The target was a BlaI/MecI/CopY family transcriptional regulator from Romboutsia: MCRETKVTESELEILKVVWRLNKATTSEIVSELIKKTSWSPRTIQTLISRLSNKGVLGIEKLNRKTYIYYSLVTEEEYKNFANESLLNKLYNGSLNLMMTTFIKNTKLTETDINYLKNLLDER

The starting binder was an antibody Fv: VH: QVQLQESGPGLVKPSETLSLTCAVSGYSISGGRHWGWIRQPPGKGLEWIGSISSDLYTGYNPSLKSRVTISVDTSKNQFSLKLSSVTAADTAVYYCAGMERDENSFSNWGQGTLVTVSS VL: QSVLTQPPSVSAAPGQKVTISCSGSSSFLEKRPVSWYQQLPGTAPKKLIYDNNKRASGIPDRFSGSKSGTSATLGITGLQTGDEADYYCGTPSSSLGVVFGGGTKLEIK

Co-folded model of the target and the binder:
């Protein structure tokens, strides 16, 4: 029943820029994304507007003509939501299966393994 | 200039659905603002219930989300609240309000309507 | 229990100055703008301040707002008996809404 907000892959690229810059004007977002995508400035502006209408981006008026965008969803919140969705959709809620699949398919260095062991020991 | 007015039954029985409508005048409901519902139990503070965007995206207070539906009727320039399975804890004054997207705050409020949940 | 904390009440005499605080966690409030609302007895709330320090249309300049770190402040100078009201801070949530503080009752002696 939750029709709240679904961030599309294109919209996520906007959000990543805003997270990296902390706060960003339209021109700053456009400047970052025209370097990395084939998108027009108009397309980028449309994606910004959609995220704002979805309640994902807040708007702060810097002056009468300049808006600054900031994220109302943190990168950590987004990652947690995405991980939970993946866990439920592909692994039927089985954390063991998800972790096993990830560990088997990831090239873990000794440093990675020691880091993970320390995290688990700290719990 | 922009005016909002709540309407609906002032008394609702427990377990039933609370249903309110907000009539907007002086501004098109599809004109780019977000439209929200806020409530205030007697003697207590303000609680945001939910909002709907001009593109019809909804956001709901997580504590109420499973029971709340907000919708728009553009032909009547109105938006509505439905809150299901009410209890006495839902007794409150209910306000509708408009939010300018670039102000992140509710600027135009209705006068409020008391809804009492009583058996 | 509110994400935004306000004192339950403050008091002052006519003509004096008062401040009302609003605080929250750094992960929530530090990066979000704060708004302030006045609710006179028996009436709907009215927006006073938005974007931390911008006055809403028609609000006199004796009302001011500021924000520093995890705390926001509403200032009212030249207090009048008509200022006796409840005052709420608010900030945008991660949805299409606003999280309100618990409210502060201003009493004019």
């Amino acid at each position: 029943m939750c029709r709240e907000t679904k961030v599309t892959e294109s919209e996520l690229e906007i959000l990543k820029v805003v997270w990296r810059l902390n706060k960003a004007t339209t021109s700053e977002i456009v400047s970052e994304l025209i370097k990395k995508t084939s998108w027009s400035p108009r397309t980028i502006q449309t994606l910004i507007s959609r995220l704002s209408n979805k309640g994902v981006l807040g708007i702060e008026k810097l002056n009468r003509k300049t808006y600054i965008y900031y994220s109302l969803v943190t990168e950590e919140e987004y990652k947690n939501f995405a991980n939970e969705s993946l866990l439920n959709k592909l692994y039927n809620g089985s954390l063991n299966l998800m972790m096993t699949t990830f560990i088997k398919n990831t090239k873990l260095t000794e440093t990675d393994i020691n880091y993970l062991k320390n995290l688990l020991d700290e719990r | 200039q922009v005016q909002l007015q709540e309407s609906g039954p002032g008394l609702v029985k427990p377990s039933e659905t609370l249903s309110l409508t907000c009539a907007v005048s002086g501004y098109s409901i599809s004109g780019g603002r977000h439209w929200g519902w806020i409530r205030q139990p007697p003697g207590k503070g303000l609680e945001w219930i939910g909002s709907i965007s001009s593109d019809l995206y909804t956001g709901y207070n997580p504590s109420l989300k499973s029971r709340v539906t907000i919708s728009v009727d553009t032909s009547k320039n109105q938006f509505s609240l439905k809150l299901s399975s009410v209890t006495a804890a839902d007794t409150a004054v209910y306000y509708c309000a408009g939010m300018e997207r670039d102000e992140n705050s509710f600027s135009n409020w209705g006068q409020g309507t008391l809804v009492t949940v009583s058996s | 229990q509110s994400v935004l904390t306000q004192p339950p009440s403050v008091s002052a005499a006519p003509g004096q100055k008062v401040t009302i605080s609003c605080s929250g966690s750094s992960s929530f409030l530090e990066k979000r703008p704060v708004s302030w609302y006045q609710q006179l007895p028996g009436t709907a709330p009215k927006k006073l301040i938005y974007d931390n320090n911008k006055r809403a249309s028609g609000i006199p300049d004796r009302f001011s707002g500021s924000k520093s770190g995890t705390s926001a402040t509403l200032g009212i100078t030249g207090l009048q008996t008509g200022d006796e009201a409840d005052y709420y801070c608010g900030t945008p949530s991660s949805s299409l809404g606003v999280v309100f503080g618990g409210g502060t009752k201003l009493e004019i002696k």

The site ran from a helical stretch at target S52 to K54, across strands carrying I59, K61, Y67 and Y70, to loop residues N22, G55 and L72. Heavy-chain CDR-H2 met the helix, CDR-H3 spanned helix and strands, and light-chain CDR-L3 lay against target K54, G55 and L72. Numbering is sequential along each chain, with no antibody scheme applied. All structures and binding effects here were predicted, and none was measured.

In trial 1, light-chain S94Y boosted predicted binding. The CDR-L3 serine had only grazed target G55, L72 and V73, whereas tyrosine packed against L72 and V73 in a shifted pose. Covering those greasy side chains probably helped, and this design became the baseline, the one to build on and beat.

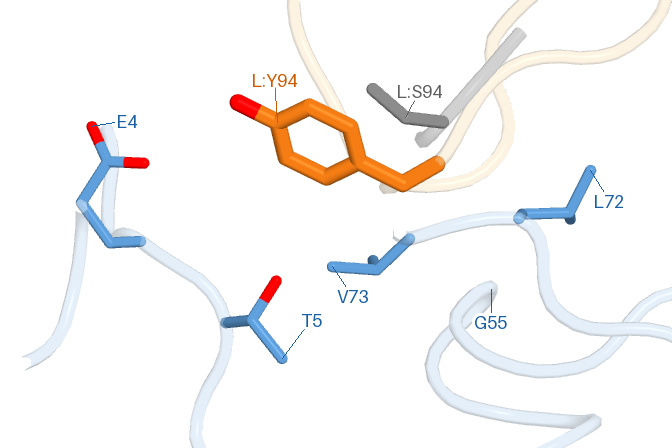
Light-chain S94Y is shown near target G55, L72 and V73, with the old side chain gray, the new one orange and target residues blue. Only one of the repeated predictions is pictured each time, with dashes for its possible hydrogen bonds; the description keeps to bonds found in a majority of the models.

After light-chain Y94L in trial 2, predicted affinity was about level with the baseline. Leucine kept target L72 and V73 and also reached V56 and F81, while light-chain R32 lost its packing on target L72. An aromatic ring seemed unnecessary, but a tie did not displace the baseline, so tyrosine stayed.

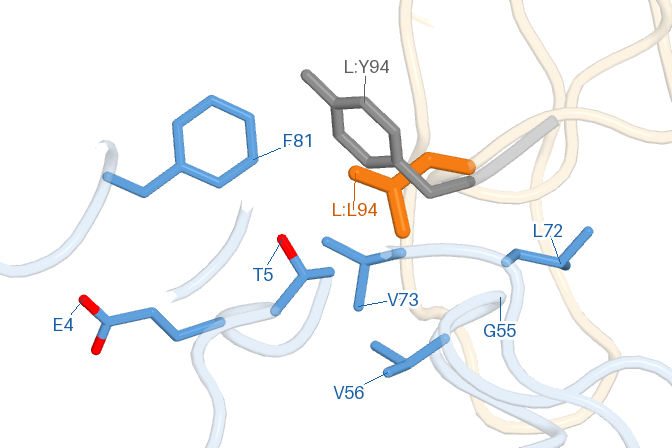
Light-chain Y94L is shown with target V56, L72, V73 and F81.

Trial 3, light-chain S93G, was computed to be a neutral change. Both residues only brushed target G55 and L72. The pose moved, bringing heavy-chain L56 and Y57 onto target R3 and breaking a salt bridge between heavy-chain K65 and target E4, with no clear net benefit.

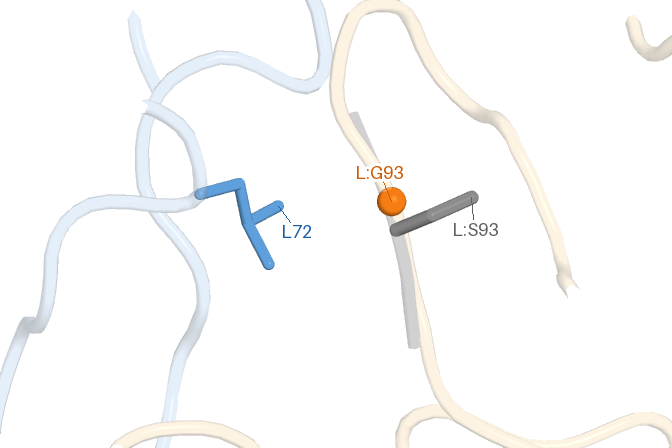
Light-chain S93G is shown beside target L72.

Trial 4 classed light-chain S93R as affinity-neutral in the model. Despite its length and charge, arginine made no more of target G55 and L72 than serine had. This side chain apparently contributed little, and serine remained.

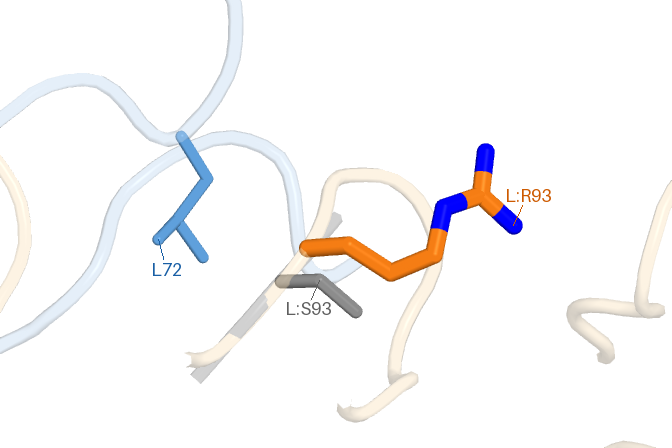
Light-chain S93R is shown beside target L72.

Predicted binding with light-chain L96S held in trial 5. Serine gave up most of leucine's contact with target K54 and G55, but the pose shifted, and heavy-chain H34 and S53 engaged target N53. Those gains may have offset the loss in CDR-L3. Leucine was retained.

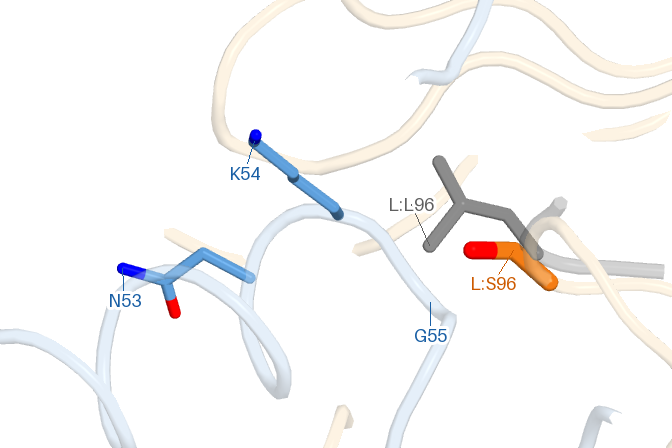
Light-chain L96S is shown with target N53, K54 and G55.

With light-chain Y94A in trial 6, the modelled interface was likely as good as the baseline's. Alanine still rested on target L72 but let go of V73, while a shift brought CDR-H2 against target M1 and R3. Since alanine and leucine both matched tyrosine, the advantage over serine may have owed more to nonpolar character than to size. Tyrosine stayed.

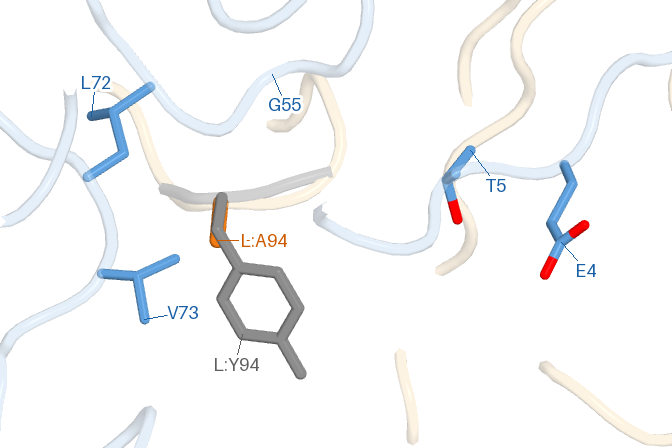
Light-chain Y94A is shown with target G55, L72 and V73.

In trial 7, light-chain S95G strengthened predicted binding. This CDR-L3 position made a backbone-to-backbone hydrogen bond with target G55 before and after, and heavy-chain K65 lost its salt bridge to target E4, so the contacts did not explain the gain. Glycine may have let the loop adopt its bound shape with less strain. The replacement joined light-chain S94Y in the baseline.

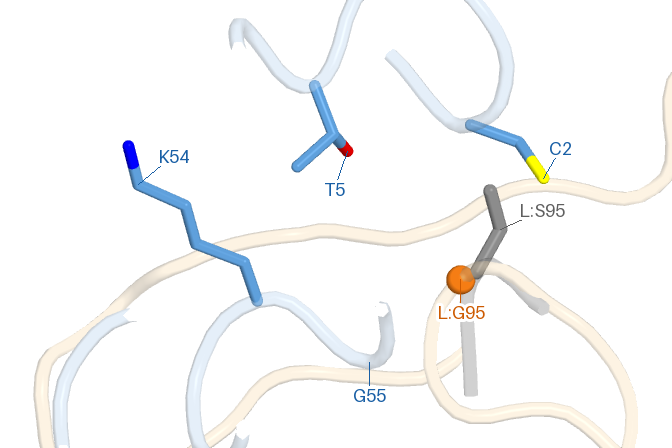
Light-chain S95G is shown with target C2, T5, K54 and G55.

After heavy-chain D55E in trial 8, computed affinity roughly matched the new baseline. The CDR-H2 aspartate had hydrogen-bonded to target N53. The longer glutamate leaned on that residue instead and reached target R3 for a salt bridge. It looked like an even trade of polar interactions and was not kept.

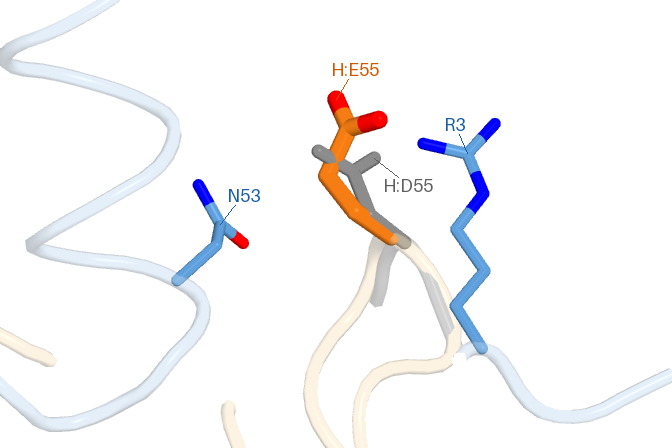
Heavy-chain D55E is shown with target R3 and N53.

Trial 9, heavy-chain L56S, amounted to no real change in predicted binding. Leucine had lacked a steady partner, while serine formed hydrogen bonds to the backbone of target M1 and, through its own backbone, R3. Bonds to a chain end may be worth little because such ends are often mobile and well hydrated. Leucine remained.

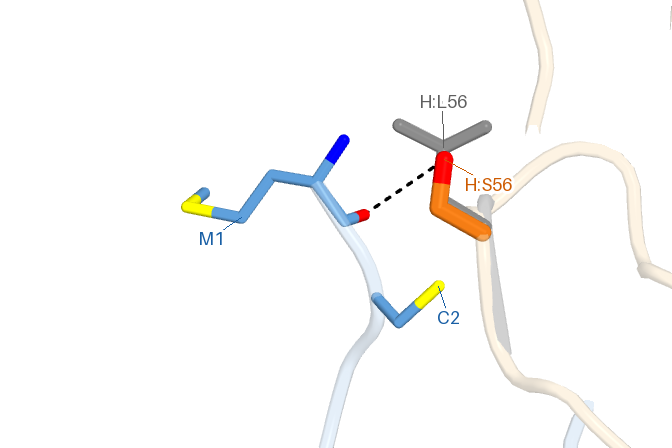
Heavy-chain L56S is shown near target M1 and C2.

In trial 10, heavy-chain D102E was predicted to be affinity-neutral. In the baseline, this CDR-H3 aspartate lay against target Y67, and glutamate kept that contact while adding a hydrogen bond to it. Ordering a longer side chain may have cost what the bond supplied. The baseline stood.

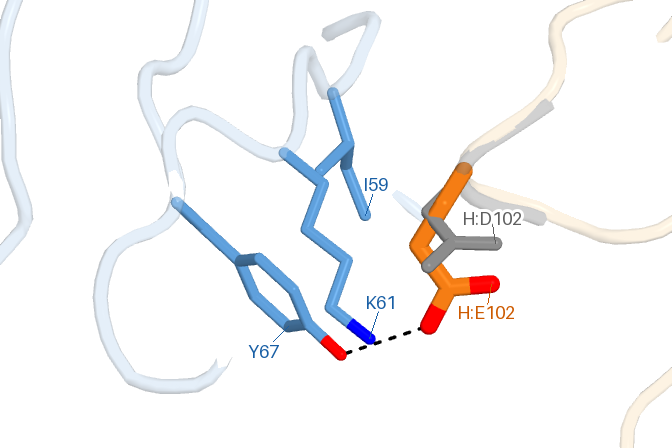
Heavy-chain D102E is shown with target I59, K61 and Y67.

Predicted binding with heavy-chain Y57L worsened sharply in trial 11. Like tyrosine, leucine packed from CDR-H2 onto target N53 and K54, and it even added R3, so the contacts did not account for the drop. A branched aliphatic group may have suited this polar surface poorly compared with a flat ring bearing a hydroxyl. The replacement was discarded.

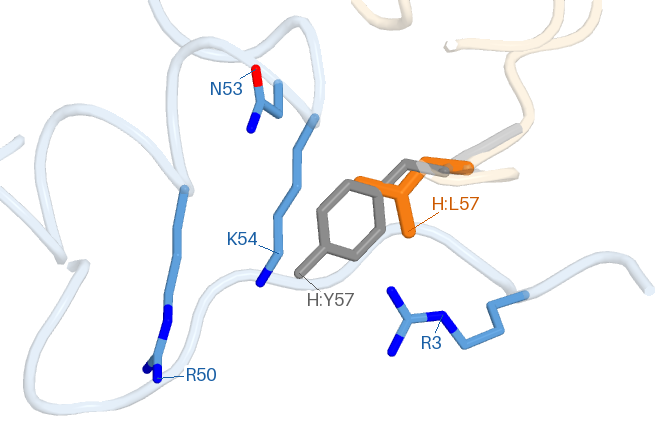
Heavy-chain Y57L is shown with target R3, R50, N53 and K54.

With heavy-chain D55T + heavy-chain G59M + light-chain K31W in trial 12, the modelled interface was likely far worse than the baseline's. Beforehand, the aspartate had hydrogen-bonded to target N53, the CDR-L1 lysine had bonded to and packed against target N22, and the glycine had had no stable contact. The variant could not be placed reliably on the target, leaving its contacts unknown. Lost polar bonds or added bulk were plausible causes, but no single replacement could be blamed, and all were dropped.

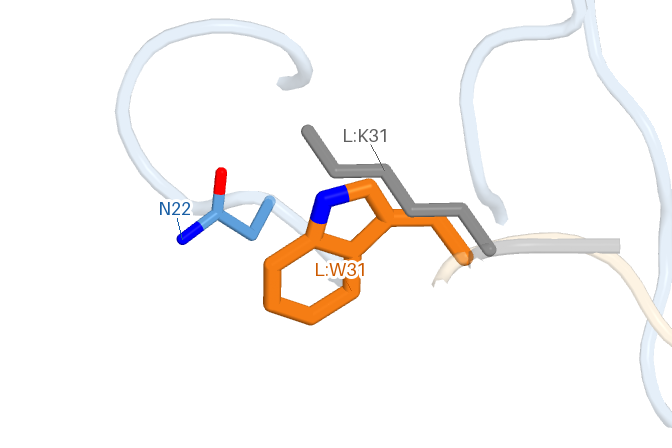
Light-chain K31W is shown beside target N22.

In trial 13, heavy-chain G59T reduced predicted binding. Where the CDR-H2 glycine had made no lasting contact, threonine skimmed target T5 and K54. The backbone of heavy-chain T58 gained a hydrogen bond to target T5, but light-chain Y94 came off target L72. A branched side chain here may have disturbed how the two chains sat on the site, and glycine stayed.

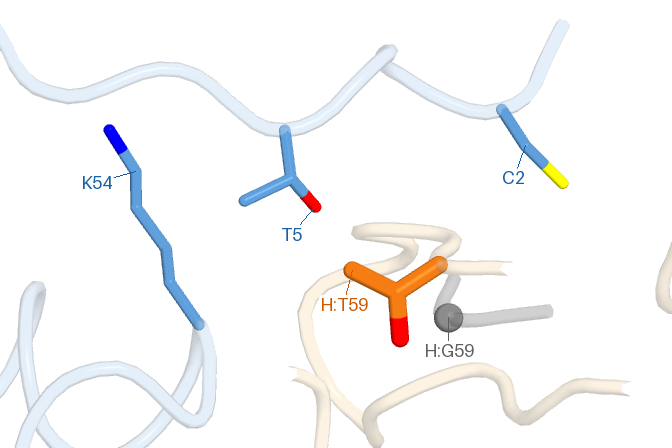
Heavy-chain G59T is shown with target C2, T5 and K54.

After heavy-chain Y57S in trial 14, expected affinity was on a par with the baseline. Serine scarcely reached target N53 and K54, but heavy-chain S53 and D55 made new contacts with target N53. The ring was therefore dispensable, which suggested that leucine's trouble had come from its own shape or lack of polarity. Tyrosine was carried forward.

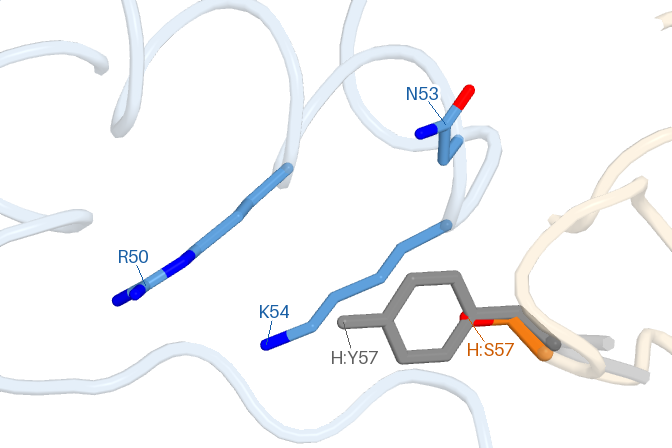
Heavy-chain Y57S is shown with target R50, N53 and K54.

Trial 15, heavy-chain R101N + heavy-chain E103N + light-chain K54R, was a predicted improvement. In CDR-H3, the arginine's hydrogen bonds to target S52 and N53 disappeared, the glutamate had had no steady contact to lose, and both asparagines merely grazed target I59. In CDR-L2, the new arginine packed against target K61 and bonded to its backbone, where lysine had hardly touched it.

Elsewhere, heavy-chain H34 and S53 settled onto target N53 and heavy-chain T58 bonded to target T5, while heavy-chain N104 lost its bond to target Y70 and light-chain K31 left target N22. The firmer hold on the strand or the closer fit at the helix could have helped, but the replacements were not tested separately. All three entered the baseline.

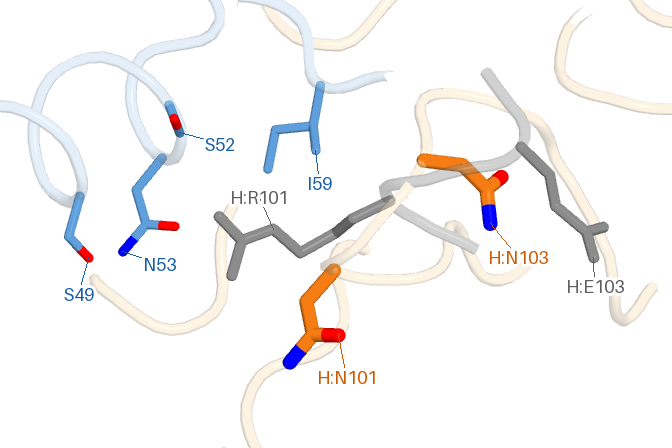
Heavy-chain R101N + E103N is shown with target S49, S52, N53 and I59.

In trial 16, light-chain P92M came out as affinity-reducing in the model. Methionine, like the CDR-L3 proline in the baseline, made only glancing contact with target Y70 and L72. Heavy-chain D102 gained a salt bridge to target K61, but light-chain D51 lost its hold on target E60 and K61, and heavy-chain T58 lost its bond to target T5. Proline may have mattered by shaping the loop, and it was retained.

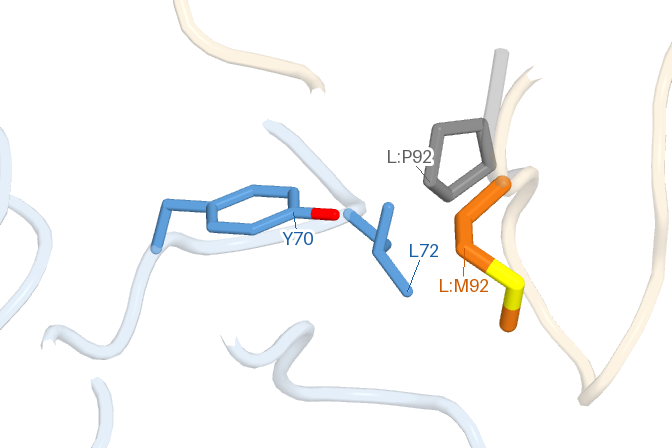
Light-chain P92M is shown with target Y70 and L72.

The best design was the one from trial 15, carrying heavy-chain R101N + E103N and light-chain K54R + S94Y + S95G. It was predicted to bind far better than the start, with a confidently modelled interface: VH: QVQLQESGPGLVKPSETLSLTCAVSGYSISGGRHWGWIRQPPGKGLEWIGSISSDLYTGYNPSLKSRVTISVDTSKNQFSLKLSSVTAADTAVYYCAGMENDNNSFSNWGQGTLVTVSS VL: QSVLTQPPSVSAAPGQKVTISCSGSSSFLEKRPVSWYQQLPGTAPKKLIYDNNRRASGIPDRFSGSKSGTSATLGITGLQTGDEADYYCGTPSYGLGVVFGGGTKLEIK

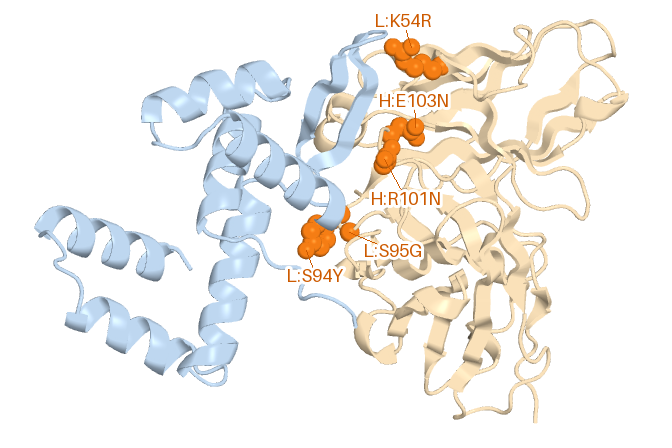
The whole final complex is shown with the target pale blue, the binder pale orange and side chains that differ from the start as orange spheres.

Overall, the predictions favored a side chain with nonpolar surface at light-chain 94, facing the target patch around L72 and V73, where tyrosine, leucine and alanine did about equally well. They favored glycine at light-chain 95, with its backbone bonded to target G55. Along the strands, light-chain D51 and R54 held the backbone of target K61, heavy-chain D102 and N104 engaged target Y67 and I59, and light-chain R32 and P33 covered target Y70. Arginine at light-chain 54 was supported only as a package with asparagines at heavy-chain 101 and 103.

Around target N53 and K54, the predictions accepted either acidic residue at heavy-chain 55 and either tyrosine or serine at heavy-chain 57. They disfavored leucine at heavy-chain 57, threonine at heavy-chain 59, methionine at light-chain 92, and the combination of heavy-chain D55T + G59M with light-chain K31W. Extra contacts with the target's N-terminus were not enough to improve predicted binding, so each added contact needed weighing against what moved elsewhere.